A nanobody against a lipoyl-binding domain

How does a protein hold on to a surface made mostly of loops, where oily side chains lie among charged ones? A partner has to cover proline, leucine and phenylalanine while leaving the neighbouring carboxylates and backbone groups with hydrogen bonds, either to itself or to water. That is the problem posed by our target, a lipoyl-binding domain-containing protein from Bacteroidales, and our binder is a nanobody of 115 residues. Nobody has measured binding here: every structure and outcome comes from computational prediction.

The target sequence, possibly one domain of the protein: MSNTKYEKLQIDGVEYKTTFTSKWINRKKWEEPNLNLIESHIPGTILNINVKEGQEVEADDVLLTLQAMKMNNKITAPFSAKIKKIYVKAGDQIAKDTLMIELEE

The starting nanobody: EVQLVESGGGLVQTGDSLRLSCAASGSVDGVLIWAWFRQAPGKQRELVARVYINGQIYYADFAKVRFTISRDTAKQTVYLQMSSLRPEDTAVYYCAVRQRGTNYWGQGTQVTVSS

We number straight along each chain, without an antibody numbering scheme. In the starting model, the nanobody's CDR1 and CDR2 loops lie against the target's Leu35, Pro78 and Phe79, and CDR3 reaches the target's Glu105. The nanobody's framework joins in, covering the target's Trp30 and Pro33. In each round, a script changes one or two residues of the best design so far, and we compare the result with that design.

Round 1. Y52I, in CDR2, is far inferior by the score. The nanobody's Tyr52 lies against the target's Pro78 and Phe79 and hydrogen-bonds to the backbone of Leu37. With isoleucine, the model cannot place the binder reliably. Isoleucine is hydrophobic too, so the likely loss is the reach and flat face of the ring.

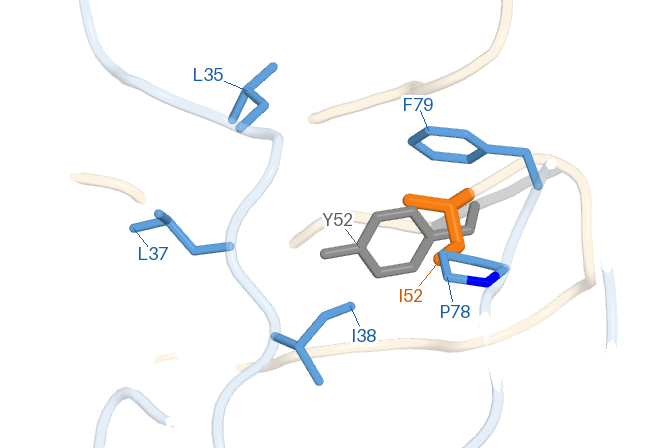
Y52I laid onto the earlier pose near target Leu37, Pro78 and Phe79, with the old side chain gray, the new one orange and target residues blue. These views use one predicted model apiece and draw its polar contacts as dashes; the text counts only contacts that most of the models share.

Round 2. L32Q/Y58D also proves far inferior, with no dependable binding arrangement. Leu32 in CDR1 normally touches the target's Phe79 and Glu105, while Tyr58 in CDR2 rests on the target's His41 and hydrogen-bonds to Asp97. An aspartate near that carboxylate could be repelled, but we cannot separate the two changes.

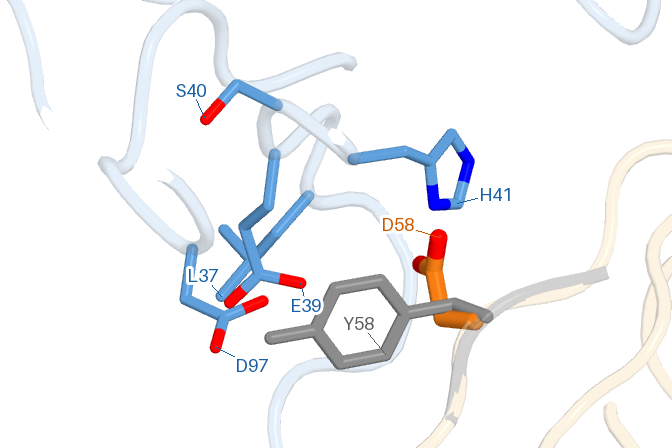
Y58D laid onto the earlier pose, with target Glu39, His41 and Asp97.

Round 3. For Y52I/R98H, the score is again far inferior. Arg98 in CDR3 lies along the target's Leu35 and Asn36 and forms a salt bridge with Glu105, which a shorter, mostly neutral histidine would struggle to match. No convincing complex emerges, but Y52I does that alone, so we learn little about histidine.

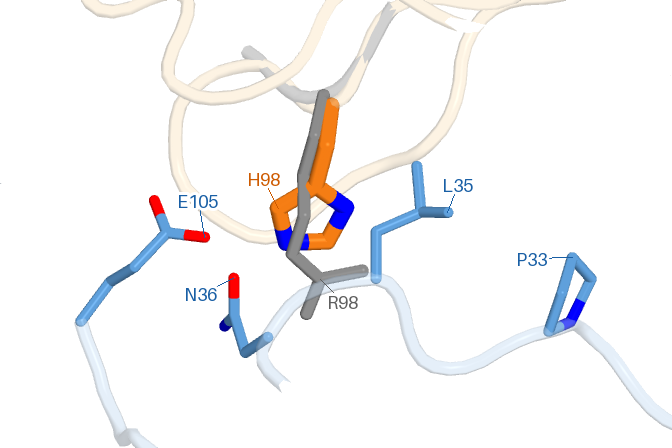
R98H laid onto the earlier pose, with target Leu35, Asn36 and Glu105.

Round 4. I57Q/G101R comes out far inferior, and its placement is uncertain. Ile57 in CDR2 only grazes the target's His41, while Gly101 in CDR3 uses its backbone to hydrogen-bond to the target's Glu105. Arginine looks a natural partner for glutamate, but this turn may need glycine's flexibility, and the change at 57 could contribute too.

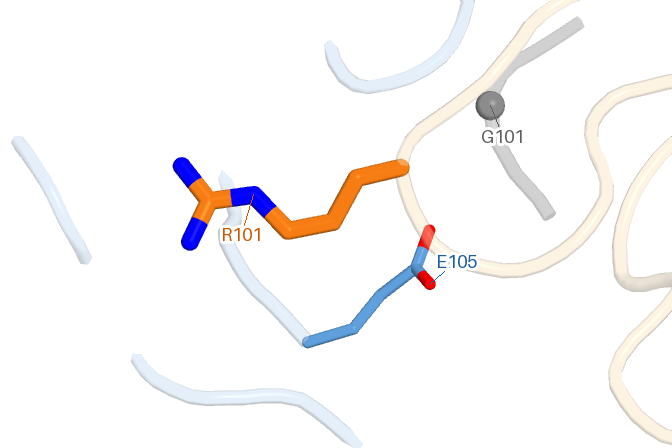
G101R beside target Glu105.

Round 5. N54Y, in CDR2, gives a far inferior score. The nanobody's Asn54 sits against the target's Pro78, and aromatic rings often stack well on proline. Here, though, the prediction settles on no trustworthy pose, which suggests the tip of this loop cannot accommodate the ring.

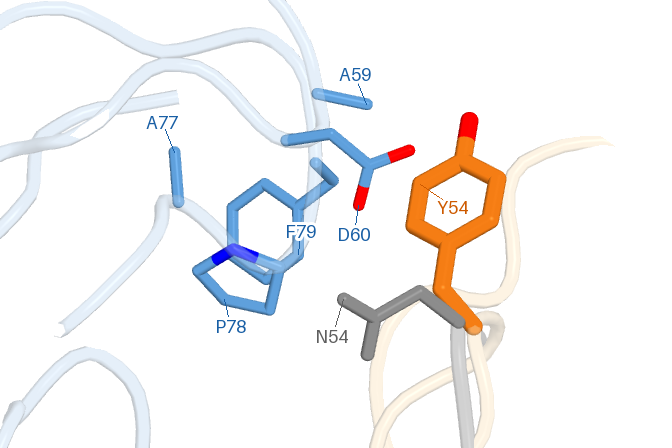
N54Y laid onto the earlier pose, with target Asp60, Ala77 and Pro78.

Round 6. N54L is likewise far inferior, and again the binder has no reliable position. Leucine is much closer to asparagine in size, so bulk is probably only part of the story. Beside the target's Pro78, the loop may depend on asparagine's polarity or on its ease in tight turns.

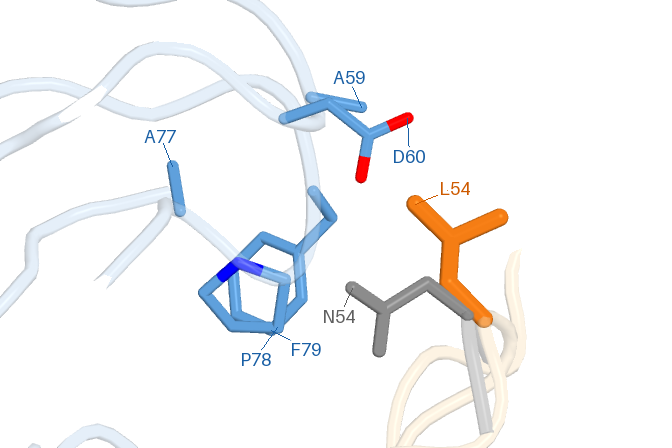
N54L laid onto the earlier pose, with target Ala77, Pro78 and Phe79.

Round 7. Q99R, in CDR3, is superior by the score and becomes the best design so far. Neither the glutamine nor the arginine makes a lasting contact with the target. Next door, however, the nanobody's Arg98 gains a hydrogen bond to the target's Asn36. The benefit may be indirect, through the shape of the loop.

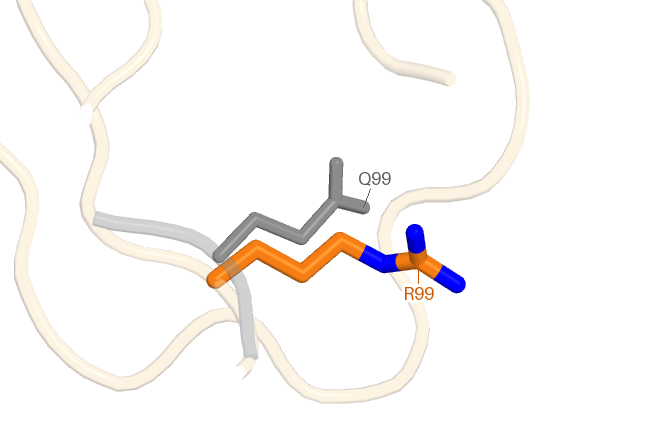
Q99R, with no target residue close enough to draw.

Round 8. With I33K, in CDR1, we get a far inferior design and no credible pose. The nanobody's Ile33 sits against the target's Leu35 and Phe79. Lysine would bring a charge into that oily spot, and the cost of stripping its water is a plausible explanation.

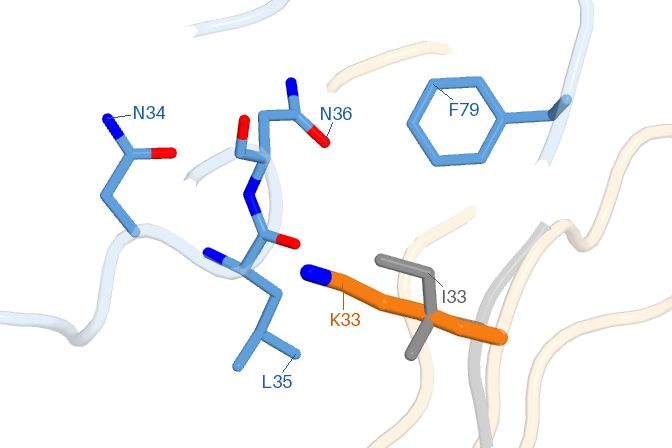
I33K laid onto the earlier pose, with target Leu35 and Phe79.

Round 9. R98W is far inferior by the score. The nanobody's Arg98 combines packing on the target's Leu35 and Asn36, a hydrogen bond to Asn36 and a salt bridge to Glu105. With tryptophan, the binder docks differently, and the new residue meets the target's Ser40, His41, Ile42 and the backbone of Glu39. Arginine thus seems to help fix the binder's orientation.

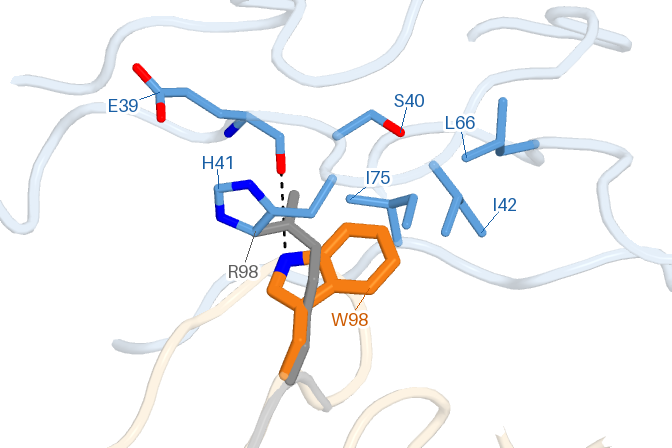
R98W with the old binder laid onto the new pose, near target Glu39, Ser40, His41 and Ile42.

Round 10. L32N/W34A, both in CDR1, scores as inferior. The nanobody's Asn32 still touches the target's Phe79 and now hydrogen-bonds to Glu105. Elsewhere, the nanobody's Arg50 regains links to the target's Leu37 and Glu39, while Asn54 loses hydrogen bonds to the target's Asp60 and Ala77. Position 34 has no steady target contact either way, but this tryptophan may support the nanobody's own fold.

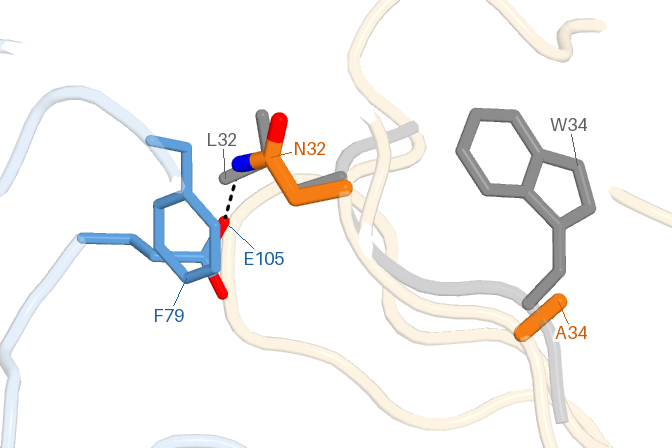
L32N/W34A, with target Phe79 and Glu105.

Round 11. I33Y/R98Q turns out far inferior, with no pose we can trust. Tyrosine may crowd the spot beside the target's Leu35 and Phe79, and glutamine cannot keep the salt bridge to the target's Glu105. Either could be enough.

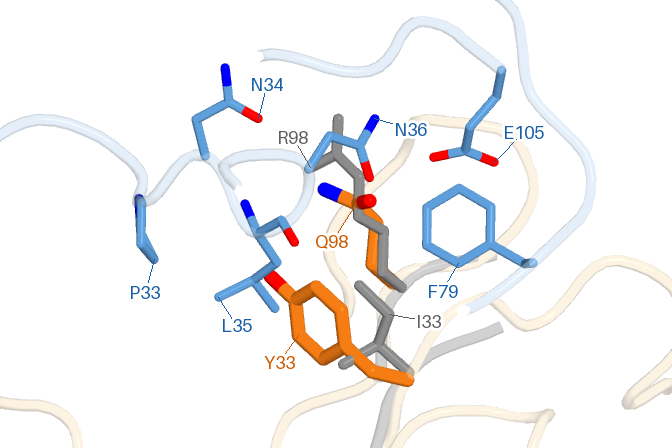
I33Y/R98Q laid onto the earlier pose, with target Leu35, Phe79 and Glu105.

Round 12. The score for L32N/I57T is superior, and we carry both changes forward alongside Q99R. Like leucine, the nanobody's Asn32 touches the target's Phe79, but it also hydrogen-bonds to Glu105, which suits a border between oily and charged surface. Position 57 has no steady contact before or after. Looking back, W34A becomes the main suspect in round 10, although Thr57 could also be helping here.

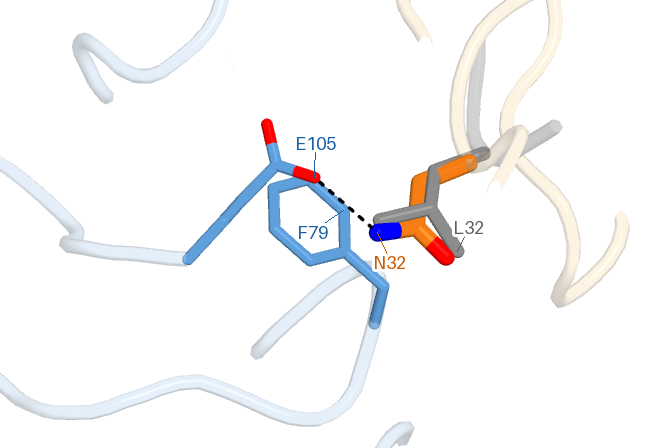
L32N, with target Phe79 and Glu105.

Round 13. Y52F/I53V, in CDR2, is inferior. The nanobody's Phe52 keeps the target's Pro78 and Phe79 and adds Ile38, and Val53 touches Phe79 as isoleucine does. The nanobody's Arg50 gains links to the target's Leu37 and Glu39, but Asn54 and Gln56 lose hydrogen bonds to the target. This mixed exchange does not identify a cause.

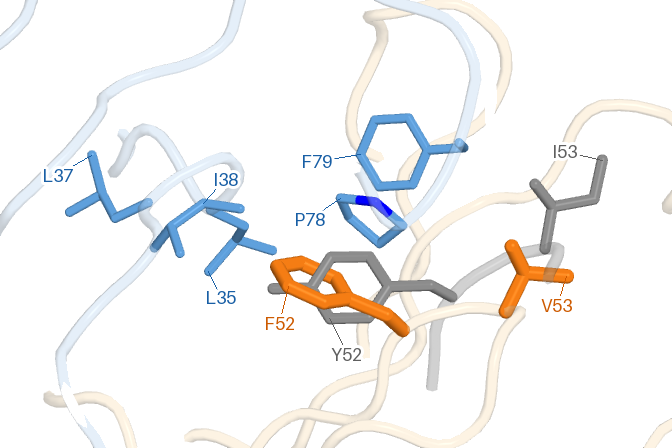
Y52F/I53V, with target Ile38, Pro78 and Phe79.

Round 14. I33V/Y52F is superior by the score, giving a new best design so far. The nanobody's Val33 keeps the target's Leu35 but leaves Phe79, while Phe52 adds the target's Asn36 and Ile38 to Pro78 and Phe79. The nanobody's Ala35 now reaches the target's Leu35, and Arg50 hydrogen-bonds to the target backbone at Leu35 and Leu37. Perhaps the two trimmed side chains let the surfaces settle closer, though neither earns the credit alone. Asn54 loses its hydrogen bonds here too, so they appear dispensable.

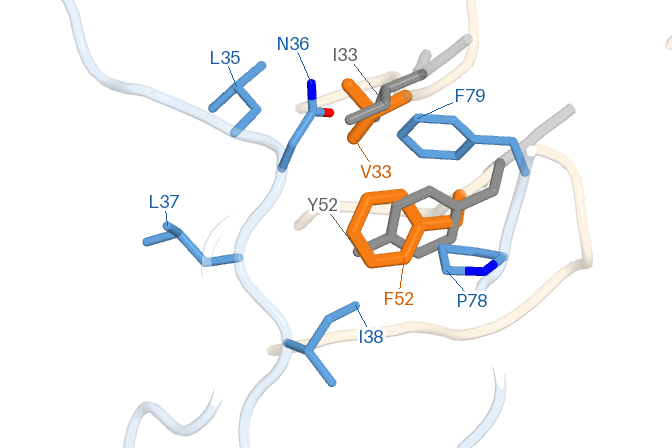
I33V/Y52F, with target Leu35, Asn36, Ile38, Pro78 and Phe79.

Round 15. R98P/G101L, in CDR3, yields a far inferior score and no reliable complex. By now the nanobody's Arg98 hydrogen-bonds to the target's Asn34 and the backbone of Pro33, besides pairing with Glu105. Proline can do none of this, and leucine removes the flexibility of Gly101, which only brushes that glutamate. Both may distort the loop.

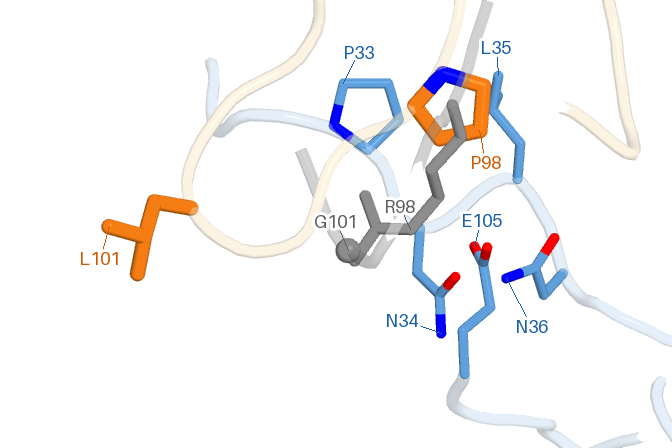
R98P/G101L laid onto the earlier pose, with target Pro33, Asn34 and Glu105.

Round 16. V97D/G101Y, in the same loop, is far inferior as well, and the docking is uncertain. The nanobody's Val97 and Gly101 make only glancing contact with the target's Leu35 and Glu105, respectively, so lost contacts explain little. A charge near leucine or a ring in the turn could be responsible.

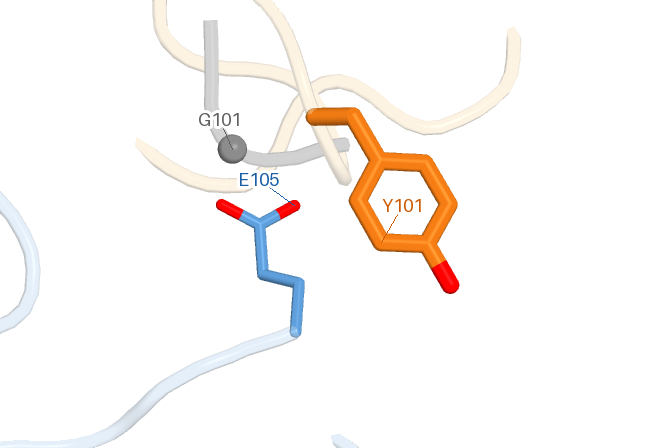
G101Y laid onto the earlier pose, beside target Glu105.

Round 17. By the score, V33T/Y58L is far inferior. The nanobody's Thr33 still touches the target's Leu35, but brings a hydroxyl to a hydrophobic contact. Leu58 keeps the target's His41 and loses Glu39. Although the nanobody's Asp61 gains a salt bridge to the target's Lys96, Arg50 loses its own to Glu39, and Arg98 lets go of the target's Pro33 backbone. The damage seems to spread beyond the changed positions.

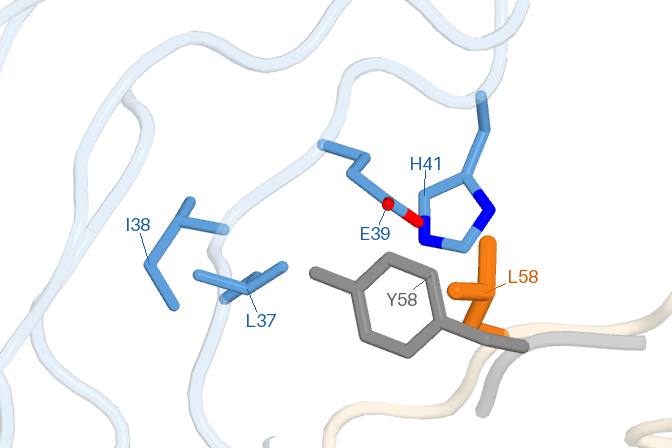
Y58L, with target Glu39 and His41.

Round 18. N32S/N54G ends up far inferior. The nanobody's Ser32 hydrogen-bonds to the target's Asn36 and Glu105, and Gly54 makes a backbone hydrogen bond with the target's Pro78. Meanwhile, the nanobody's Ala35 leaves the target's Leu35, and the backbone of Arg100 releases Glu105. New local bonds apparently do not make up for a poorer fit elsewhere.

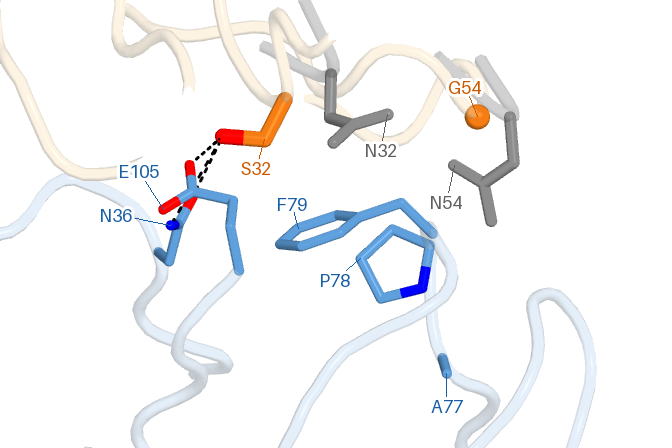
N32S/N54G, with target Asn36, Pro78, Phe79 and Glu105.

Round 19. N32L, restoring the starting residue, is inferior by the score. The nanobody's Asn32 touches only the target's Phe79 at this stage, whereas leucine touches Glu105 too, and Tyr58 gains contact with the target's Asp97. This single change shows that asparagine is preferred here. The contacts do not say why, though an amide may be a better neighbour for a carboxylate.

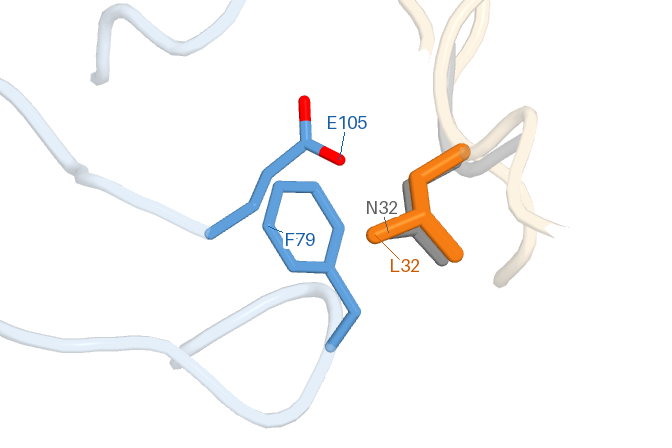
N32L, with target Phe79 and Glu105.

The best design overall is the one from round 14, carrying L32N/I33V/Y52F/I57T/Q99R. It is far superior to the start by the score, and its interface is predicted with confidence.

Its sequence: EVQLVESGGGLVQTGDSLRLSCAASGSVDGVNVWAWFRQAPGKQRELVARVFINGQTYYADFAKVRFTISRDTAKQTVYLQMSSLRPEDTAVYYCAVRRRGTNYWGQGTQVTVSS

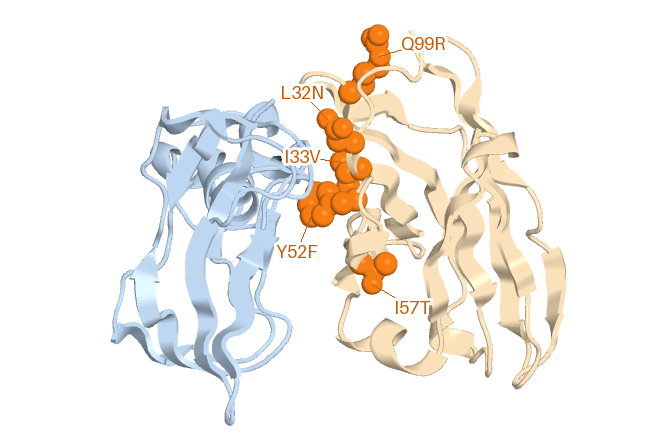
The final complex, with the target pale blue, the binder pale orange and side chains that differ from the start as orange spheres.

So what does this target want? The predictions favor a hydrophobic centre: an aromatic ring at binder position 52 against the target's Pro78 and Phe79, supported by Ile53, and a compact nonpolar residue at 33 against the target's Leu35. The binder's framework residues Phe37, Arg45 and Trp105, never varied, extend the cover over the target's Trp30 and Pro33.

Around that centre, the models favor arginine at binder position 98 to meet the target's Glu105 and nearby loop, with the unvaried Arg50 bonding to the target's backbone and Glu39. They prefer asparagine at binder positions 32 and 54, and arginine at 99 despite its lack of direct contact. The binder's Tyr58, Gly101 and Trp34 look worth keeping and Thr57 is compatible, although those were only changed in pairs.

The predictions argue against a charge at binder position 33, an aliphatic replacement for the ring at 52, large hydrophobic residues at 54, and giving up Arg98. They also caution against judging a change by its own new contacts, since the rest of the interface may shift in response.